# Reading an Interface: A Small Helical Binder on Ureidoglycolate Hydrolase

## The surface to be covered

The target is ureidoglycolate hydrolase from Salinisphaera. The binder covers a patch of its surface made of short helical stretches, a strand and several loops. Small and greasy side chains sit close to exposed charges there, so a binder must fill shallow ground and answer those charges at the same time. All structures and binding effects described here are computed; none has been measured in a laboratory.

Target sequence: MNSRAETHVIEAEPLTASAFAPYGDVIETAGHEAVPMNQGWARRYHDLADVDVTDRQGRVQISLAHVQAEESPVALRLLERHPLGSQIFMPLSGHPFLVVVAGGREAPPRDALRAFVGGYGQGVNYHKGIWHHPMIALEADADFLIVDRQGPGANCEEIPIPDGPVEIHRAVRP

Starting binder sequence: MKTKKQKAEEELMKKFARLIKVLRKEKKNGKTEELEKEKERLMKEIERFVKENPEALERDLIYYEVIEEYYLP

Folding the sequences together gives this model.
Amino acid sequence: MNSRAETHVIEAEPLTASAFAPYGDVIETAGHEAVPMNQGWARRYHDLADVDVTDRQGRVQISLAHVQAEESPVALRLLERHPLGSQIFMPLSGHPFLVVVAGGREAPPRDALRAFVGGYGQGVNYHKGIWHHPMIALEADADFLIVDRQGPGANCEEIPIPDGPVEIHRAVRP
Amino acid sequence: MKTKKQKAEEELMKKFARLIKVLRKEKKNGKTEELEKEKERLMKEIERFVKENPEALERDLIYYEVIEEYYLP
């Protein structure tokens, strides 16, 4: 048997709350009502993500990650998931980034992968057990605020990209 | 310009997204009469929409997979 899997190509779609709903929350102000505060000098948007970190006596951990930019098309390296906690990634810049996810199945096939391009003012919260690729920065290096779990118990599972190579293409728009 | 099929897919996606949100609240906070009524309303709305727009389902398998996990023992 000498066949080799062809590279599977995914074109990234816009990051929207409706499209991302199976995988988690999109952190953004669009689609949310603001609450005035400080006598109207500030506007606050509540409850943008369900942080879920307390299983097995977990607690919140806050980190920063510096991610080197990659050029499209991006070859995927692995999938990971966190069965005991949610994980927020909020960029501190406005440059585009890729989010690659699959459902919480034990062994998702590569054609179940979806890719989203996010931009200014958007972050994500992966819900527990959702397969995802590490964050991918485009056009420029980016720092991400991370809000996730620390605590006892195994909380990181990694698998190679299933069913052969996958590349993410960001469609070029004029 | 979005096609009629693409518009139907987006509309169905929004309905499923709302249902998933309700199911997540129920799992986290427990069942309430308010959540049960909203869940029932959304399920009926989705059922009707699918009958009227069967072509929209082709791209929503992941939403069904997620929803089914909330109903499995």

Two binder helices do the work. On helix 1, M13 and A17 rest against the target's S18, and R24 reaches the target's A21 and H127. On helix 3, I62, Y63 and V66 lie over the target's P22, while E65 pairs with the target's R105.

## Helix 3 over P22, helix 1 by S18, and the G129 loop

What happens if three neighbors on helix 3 change together, I62T, Y63F and E65Y? This variant is predicted to bind more weakly, so the starting design remains the current lead. In that lead, I62 covers the target's P22, Y23 and G103, Y63 hydrogen-bonds to the backbone of S18 and A19, and E65 forms a salt bridge with R105. The variant's placement is too uncertain to read new contacts. One likely factor is lost polarity, since F63 has no hydroxyl and Y65 no negative charge, but the three swaps can't be separated.

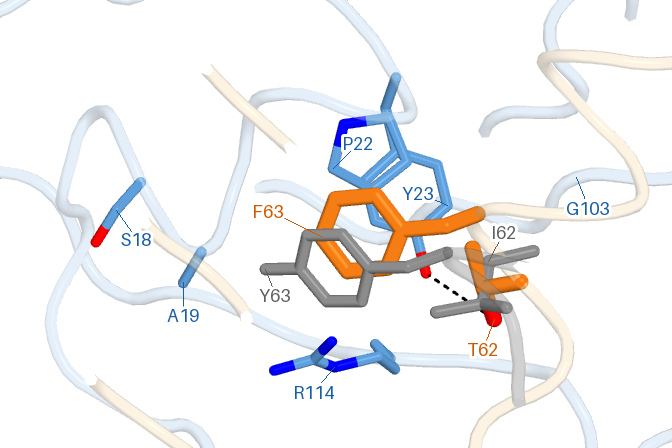
I62T and Y63F near the target's S18, A19, P22, Y23, G103 and R114, with the old side chains gray, the new ones orange and the target's residues blue. In every panel, a dashed line is a polar contact in that particular model; the discussion ignores those that don't recur across predictions.

On helix 1, M13 leans on the target's S18 and A19; D60, on helix 3, has no steady contact. What do M13E and D60A do? Together they bring a predicted gain, and the variant becomes the current lead. E13 still rests on A19 and now forms a salt bridge with the target's R114, although the target's own E13, also negative, is nearby. The attraction to R114 probably helps. A60 touches nothing, and the whole pose shifts, so the credit stays shared.

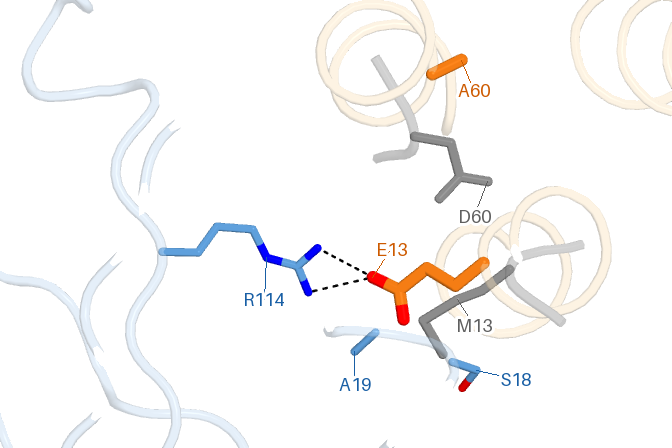
M13E, shown with D60A, beside the target's S18, A19 and R114.

Y70, near the end of helix 3, lies against the target's G129 and I130 and hydrogen-bonds to the backbone of G129. Is that bond worth keeping, or can Y70F do without it? Y70F, made alone, is predicted to boost binding, and it joins the current lead. F70 keeps the contact with both loop residues and gives up only the hydrogen bond. Perhaps the ring matters more here than the hydroxyl. Elsewhere, the binder's R59 gains a salt bridge with the target's E13, while K28 loses one with D47.

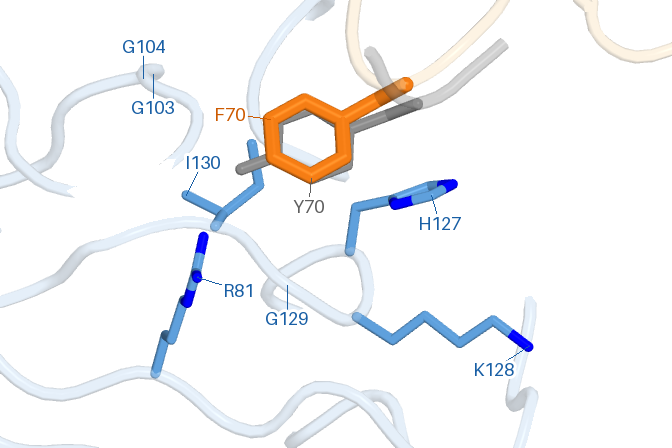
Y70F near the target's R81, G103, G104, H127, K128, G129 and I130.

## Y63 between A19, P22 and R114

In the current lead, Y63 hydrogen-bonds to the target's R114 and the backbone of A19, and covers P22. Can a charge serve there, in a variant with F49Y, I62D and Y63E? It is predicted to weaken binding, and the lead stands. E63 only grazes P22 and R114, D62 loses I62's light touch on Y23, D111 and A112, and residue 49 has no steady contact either way. E65 does regain its salt bridge with R105. A plausible reason for the loss is that glutamate lacks the broad ring that covers P22, though I62D may also contribute.

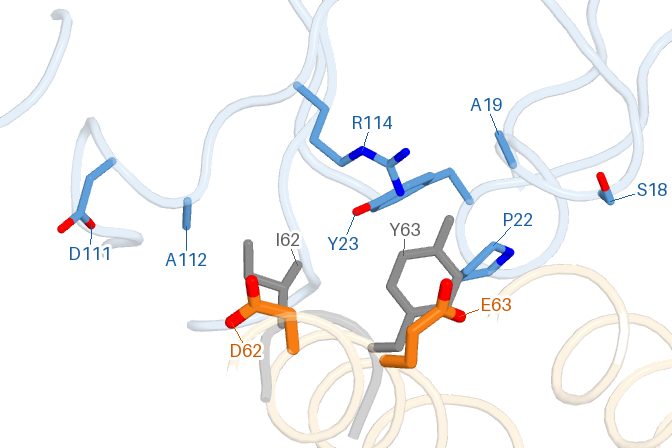
I62D and Y63E near the target's S18, A19, P22, Y23, D111, A112 and R114.

Does Y63E fare differently beside I20L, a swap between two greasy side chains of the same size? This variant shows a large predicted loss, and the current lead is unchanged. Before the swaps, I20 on helix 1 sits against the target's A21 and P22, and Y63 holds A19, P22 and R114. Afterward the placement is unreliable, so the new contacts can't be judged. The missing tyrosine ring is again a reasonable suspect, but I20L is not cleared.

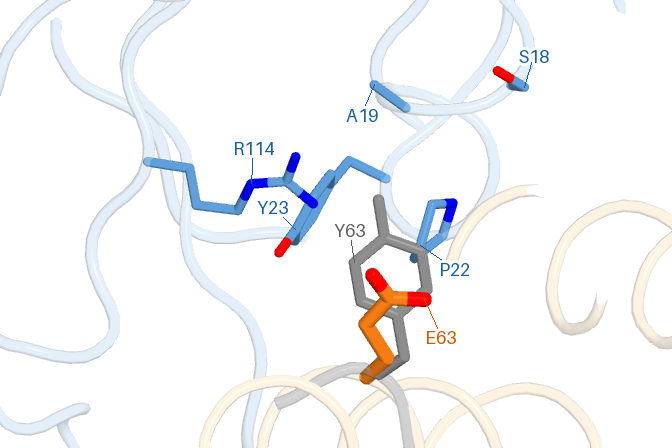
Y63E near the target's S18, A19, P22, Y23 and R114, from the variant that also carries I20L.

What if Y63E comes instead with R18K, at a helix 1 position that has no steady target contact before or after? Binding is again predicted to be much weaker, and the lead holds. E63 is left with slight contact to P22 and R114, and the salt bridge between the binder's R59 and the target's E13 disappears. Because R18K keeps the positive charge and touches nothing, Y63E is the likelier cause, though this pair does not prove it.

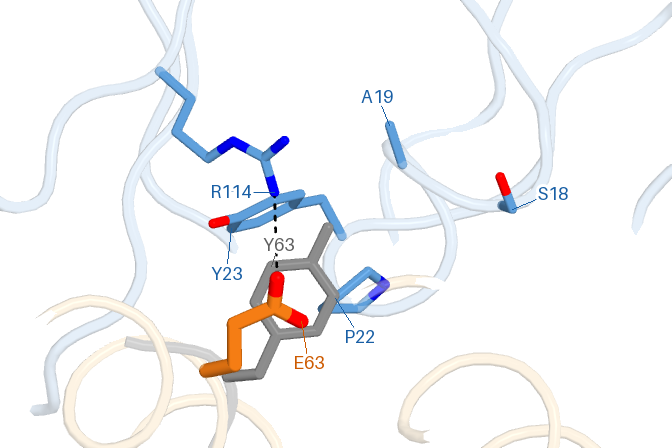
Y63E near the target's S18, A19, P22, Y23 and R114, from the variant that also carries R18K.

## R114, E13 and the G129 loop

The binder's R59 forms a salt bridge with the target's E13 while lying against R114, which has the same charge. Would the neutral R59Q ease that crowding? Made alone, this swap is predicted to diminish binding greatly, and the current lead stays. The new pose can't be trusted in detail. Glutamine has no charge with which to pair with the target's E13, and that may outweigh any relief near R114.

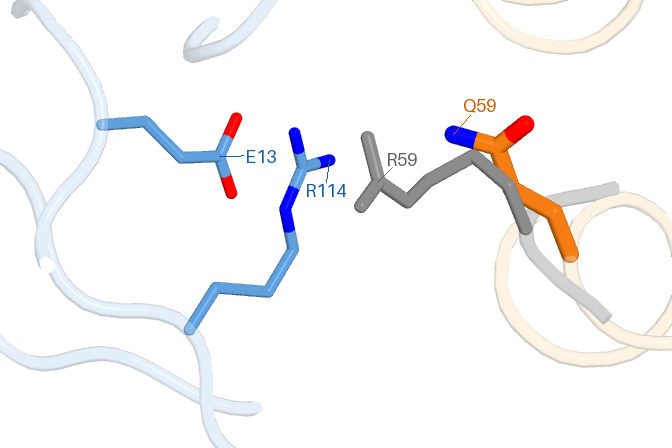
R59Q near the target's E13 and R114.

Now F70Y restores the earlier tyrosine, alongside K28R on helix 1. Does the hydroxyl pay this time? The variant is predicted to bind more weakly, and F70 stays in the lead. Y70 recovers its hydrogen bond to the backbone of G129 and still covers G129 and I130, while residue 28 trades a salt bridge with the target's D50 for one with D47. The result agrees with the earlier gain from Y70F: burying a hydroxyl may cost as much as its bond returns. K28R could share the blame.

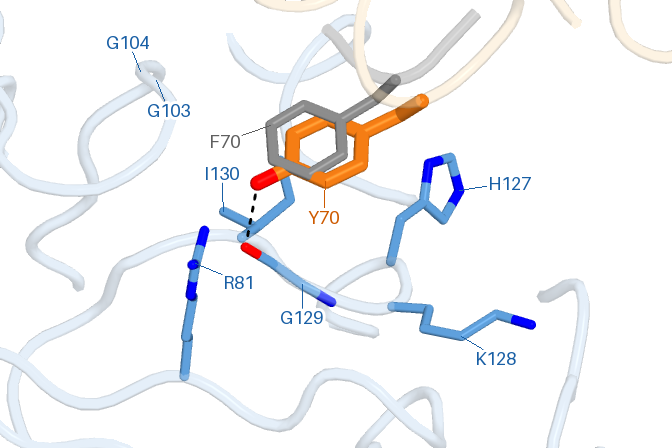
F70Y near the target's R81, G103, G104, H127, K128, G129 and I130.

Can greasy leucines replace both the charge at 13 and the ring at 70, as E13L and F70L? This variant carries a large predicted loss, so neither swap is kept. In the current lead, the binder's E13 pairs with the target's R114 and rests on S18 and A19, and F70 lies on G129 and I130. The variant's own contacts are too uncertain to describe. Leucine cannot form a salt bridge with R114, which probably matters, but the loss of the ring is not ruled out.

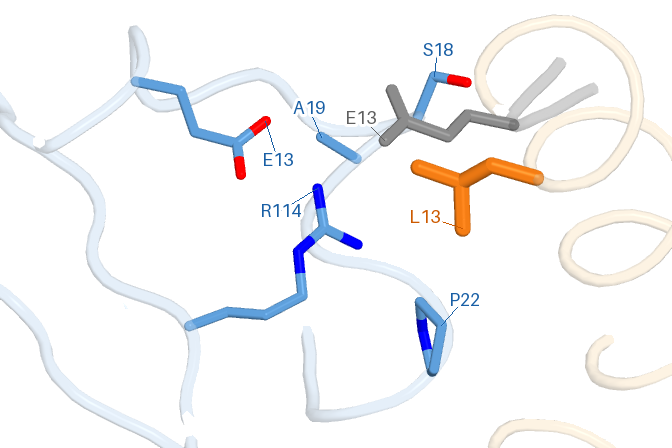
E13L near the target's E13, S18, A19, P22 and R114.

What do two histidines do at the end of helix 3, in a variant with K27T, F70H and Y71H? It is predicted to bind more tightly and becomes the current lead. H70 keeps its place on G129 and I130, adds G104, and hydrogen-bonds to the backbone of G104. H71 matches the old tyrosine, with a hydrogen bond to the backbone of P22 and contact with H127. T27 gives up only a slight touch on H127. Histidine is both aromatic and polar, which may suit this loop, though three swaps share the gain.

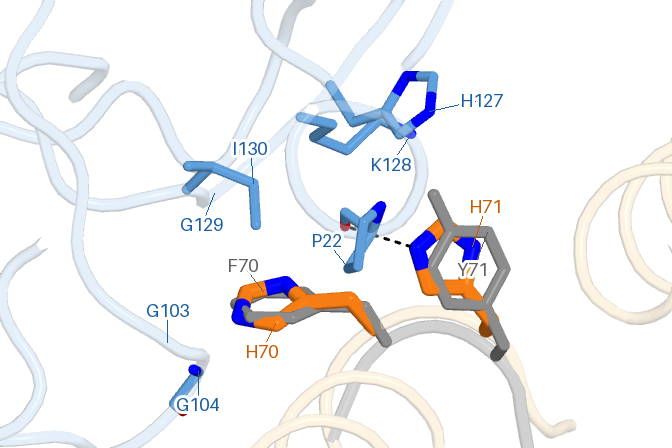
F70H and Y71H near the target's P22, G103, G104, H127, K128, G129 and I130.

## Helix 1 and its neighbors over P22

Does Y63E look any better in the new lead, paired with L12F at a position without steady target contact? It is predicted to be far weaker, and the lead is untouched. Y63 starts with hydrogen bonds to R114 and the backbone of A19 and contact with P22; the variant's own placement is unreliable. Glutamate's lack of an aromatic ring remains a fitting explanation, though the bulkier F12 may add to the trouble.

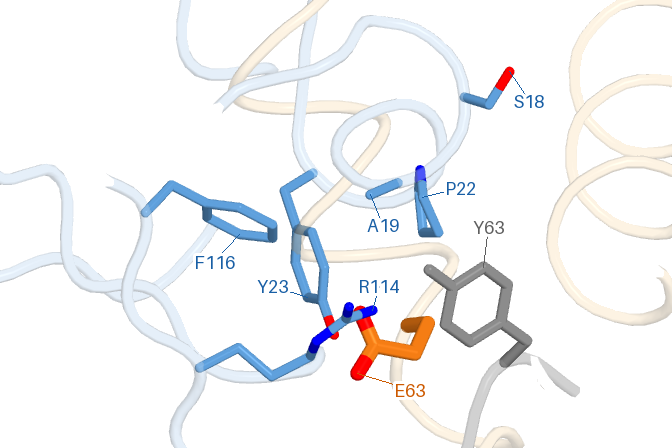
Y63E near the target's S18, A19, P22, Y23, R114 and F116, with the variant laid onto the earlier design's pose.

A17 sits against the target's S18, and V66 covers P22 and G103. How does the interface take A17P and V66M? The variant is predicted to bind far more weakly, and the current lead remains. The contacts alone do not explain this: P17 moves to A21, M66 keeps P22 and G103 and adds Y23, and the binder's E69 gains a hydrogen bond to the backbone of R105. Proline tends to disturb a helix, a possible cause that a contact list would miss.

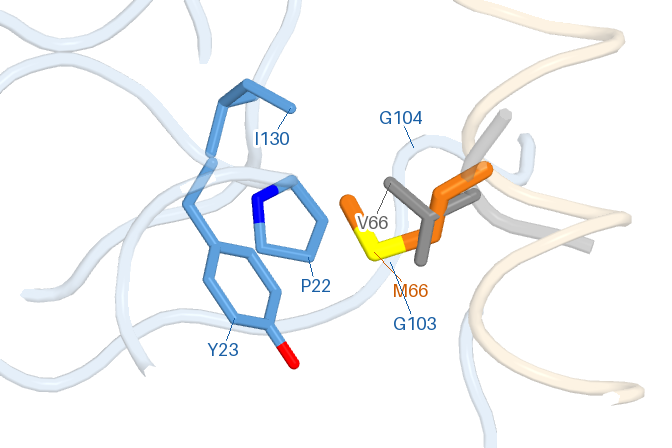
V66M near the target's P22, Y23, G103, G104 and I130.

What if position 17 takes a large ring and position 59 a negative charge, with A17F and R59E? Again there is a large predicted loss, and neither swap is carried forward. F17 spreads over the target's A17, S18 and A21, but the binder's E13 loses its salt bridge with R114, and Y63 loses its hydrogen bonds to R114 and the backbone of A19. E59 only brushes R114. Phenylalanine is far larger than alanine and may push neighbors out of place, although R59E could also be responsible.

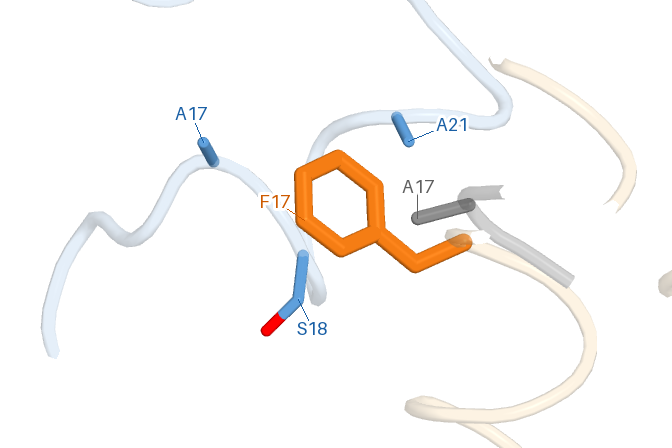
A17F near the target's A17, S18 and A21.

## R114, R105 and the end of helix 3

By now the lead's R59 has lost its partner in the target's E13 and simply lies beside R114. Would it do better as leucine, with R59L and E65Q together? This pair is predicted to strengthen binding, and it becomes the current lead. L59 still rests on R114, now without a matching positive charge, which may be the benefit. Q65 gives up the salt bridge with R105, a loss the design appears to tolerate. Y63 also gains contact with Y23 and R114. The two swaps are not tested apart.

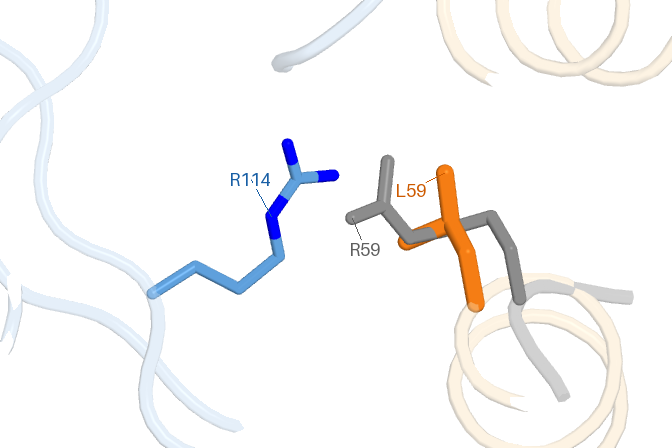
R59L beside the target's R114.

Can helix 3 carry more bulk, with V66F and E68F, while H71N removes a ring? Predicted binding drops sharply, and the lead is kept. V66 had been covering P22, Y23 and G103, E68 had been grazing R105, and H71 had been holding the backbone of P22 and touching H127. No reliable new pose emerges. Phenylalanine may simply be too large for the space valine fills, but any of the three swaps could be at fault.

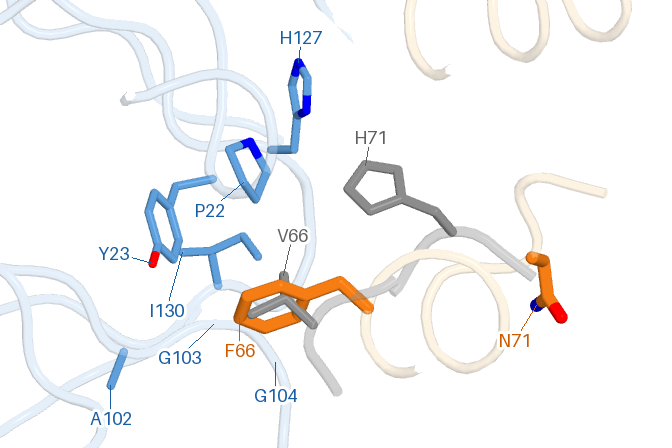
V66F and H71N near the target's P22, Y23, A102, G103, G104, H127 and I130.

If glutamate's charge were the whole problem at 63, neutral glutamine should do better. Does it, in a variant with I20L and Y63Q? It does not: binding is predicted to be much weaker, and Y63 stays. L20 keeps I20's contacts with A21 and P22, but Q63 makes only slight contact with P22 and R114, and L59 loses its hold on R114. Like glutamate, glutamine lacks tyrosine's ring, which probably accounts for much of the loss.

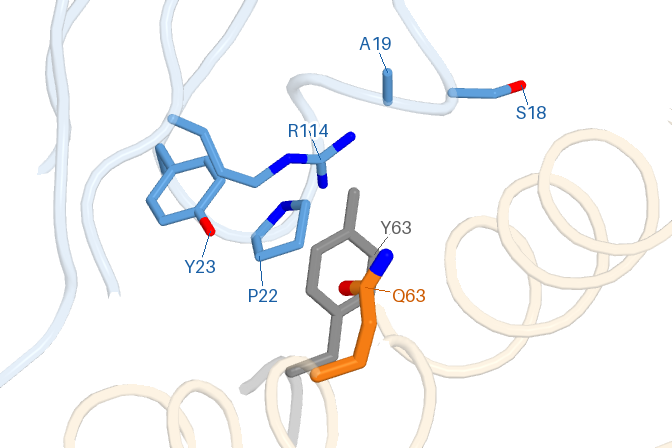
Y63Q near the target's S18, A19, P22, Y23 and R114.

What do two small trims do, I20V on helix 1 and E69D on helix 3? They bring a predicted gain and enter the current lead. V20 keeps I20's contacts with A21 and P22. E69 had been hydrogen-bonding to the backbone of G104 and R105; D69 stays against both residues and forms a salt bridge with R105 instead. That pairing of opposite charges may help, though I20V shares the credit.

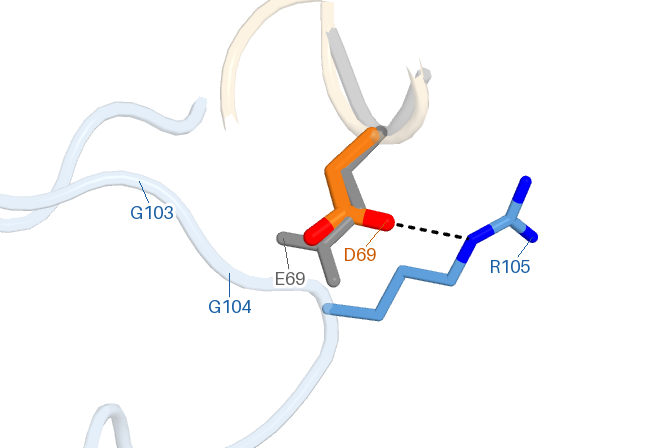
E69D near the target's G103, G104 and R105.

Might glutamates at 59 and 62 draw in the target's arginines, as L59E and I62E? The variant shows a large predicted loss, so L59 and I62 stay. E59 has no steady contact, not even with R114, and E62 only skims R105 and A112. V20 loses P22, and Y63 loses Y23 and its hydrogen bond to the backbone of A19. Putting charges in place of greasy side chains probably costs more than it returns here, though the two swaps are not separated.

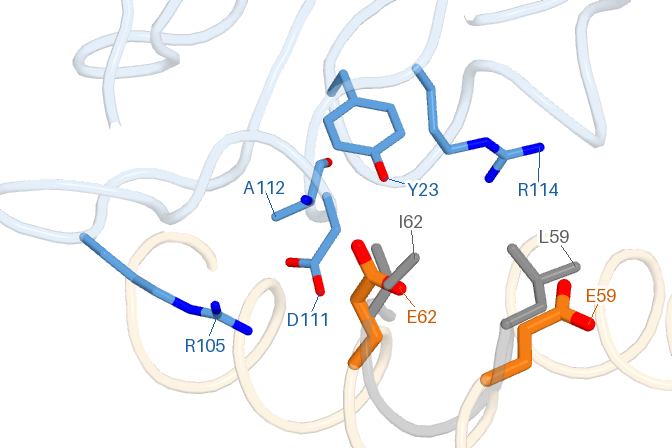
L59E and I62E near the target's Y23, R105, D111, A112 and R114.

The overall best is therefore the current lead that took in I20V and E69D. It is predicted to bind far more tightly than the starting design, from which it differs by M13E, I20V, K27T, R59L, D60A, E65Q, E69D, Y70H and Y71H.

Final binder sequence: MKTKKQKAEEELEKKFARLVKVLRKETKNGKTEELEKEKERLMKEIERFVKENPEALELALIYYQVIEDHHLP

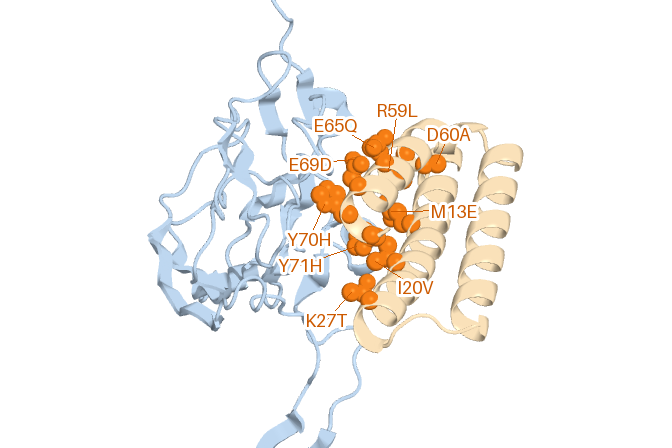
The whole final complex, with the target pale blue, the binder pale orange, and the side chains that differ from the start shown as orange spheres.

## What this target wants from a binder

The predictions favor a tyrosine at 63 above all. It reaches the target's A19, P22, Y23 and R114, and every variant that replaces it is predicted to lose, though always with other swaps present. Glutamate and glutamine both fare badly there.

Near R114, the predictions favor a negative charge at 13 and a greasy side chain at 59. What suits 59 depends on its surroundings: arginine is better than glutamine while it pairs with the target's E13, and leucine serves once that pairing is gone. Glutamate at 59 appears only in losing pairs.

Against S18, A21 and P22, compact side chains look best: alanine at 17, valine at 20 and valine at 66. Proline or phenylalanine at 17, and methionine or phenylalanine at 66, appear only in variants with large predicted losses, but never alone. Polar or charged swaps at 62 are also best avoided, with the same doubt.

At the loops, a short acidic side chain at 69 suits R105, and rings suit 70 and 71. At 70, phenylalanine is predicted to beat tyrosine, and histidine arrives with a further gain, shared with its companions. The broad lesson is to keep the ring at 63, match charges where a partner is within reach, and keep side chains small where the surfaces meet closely.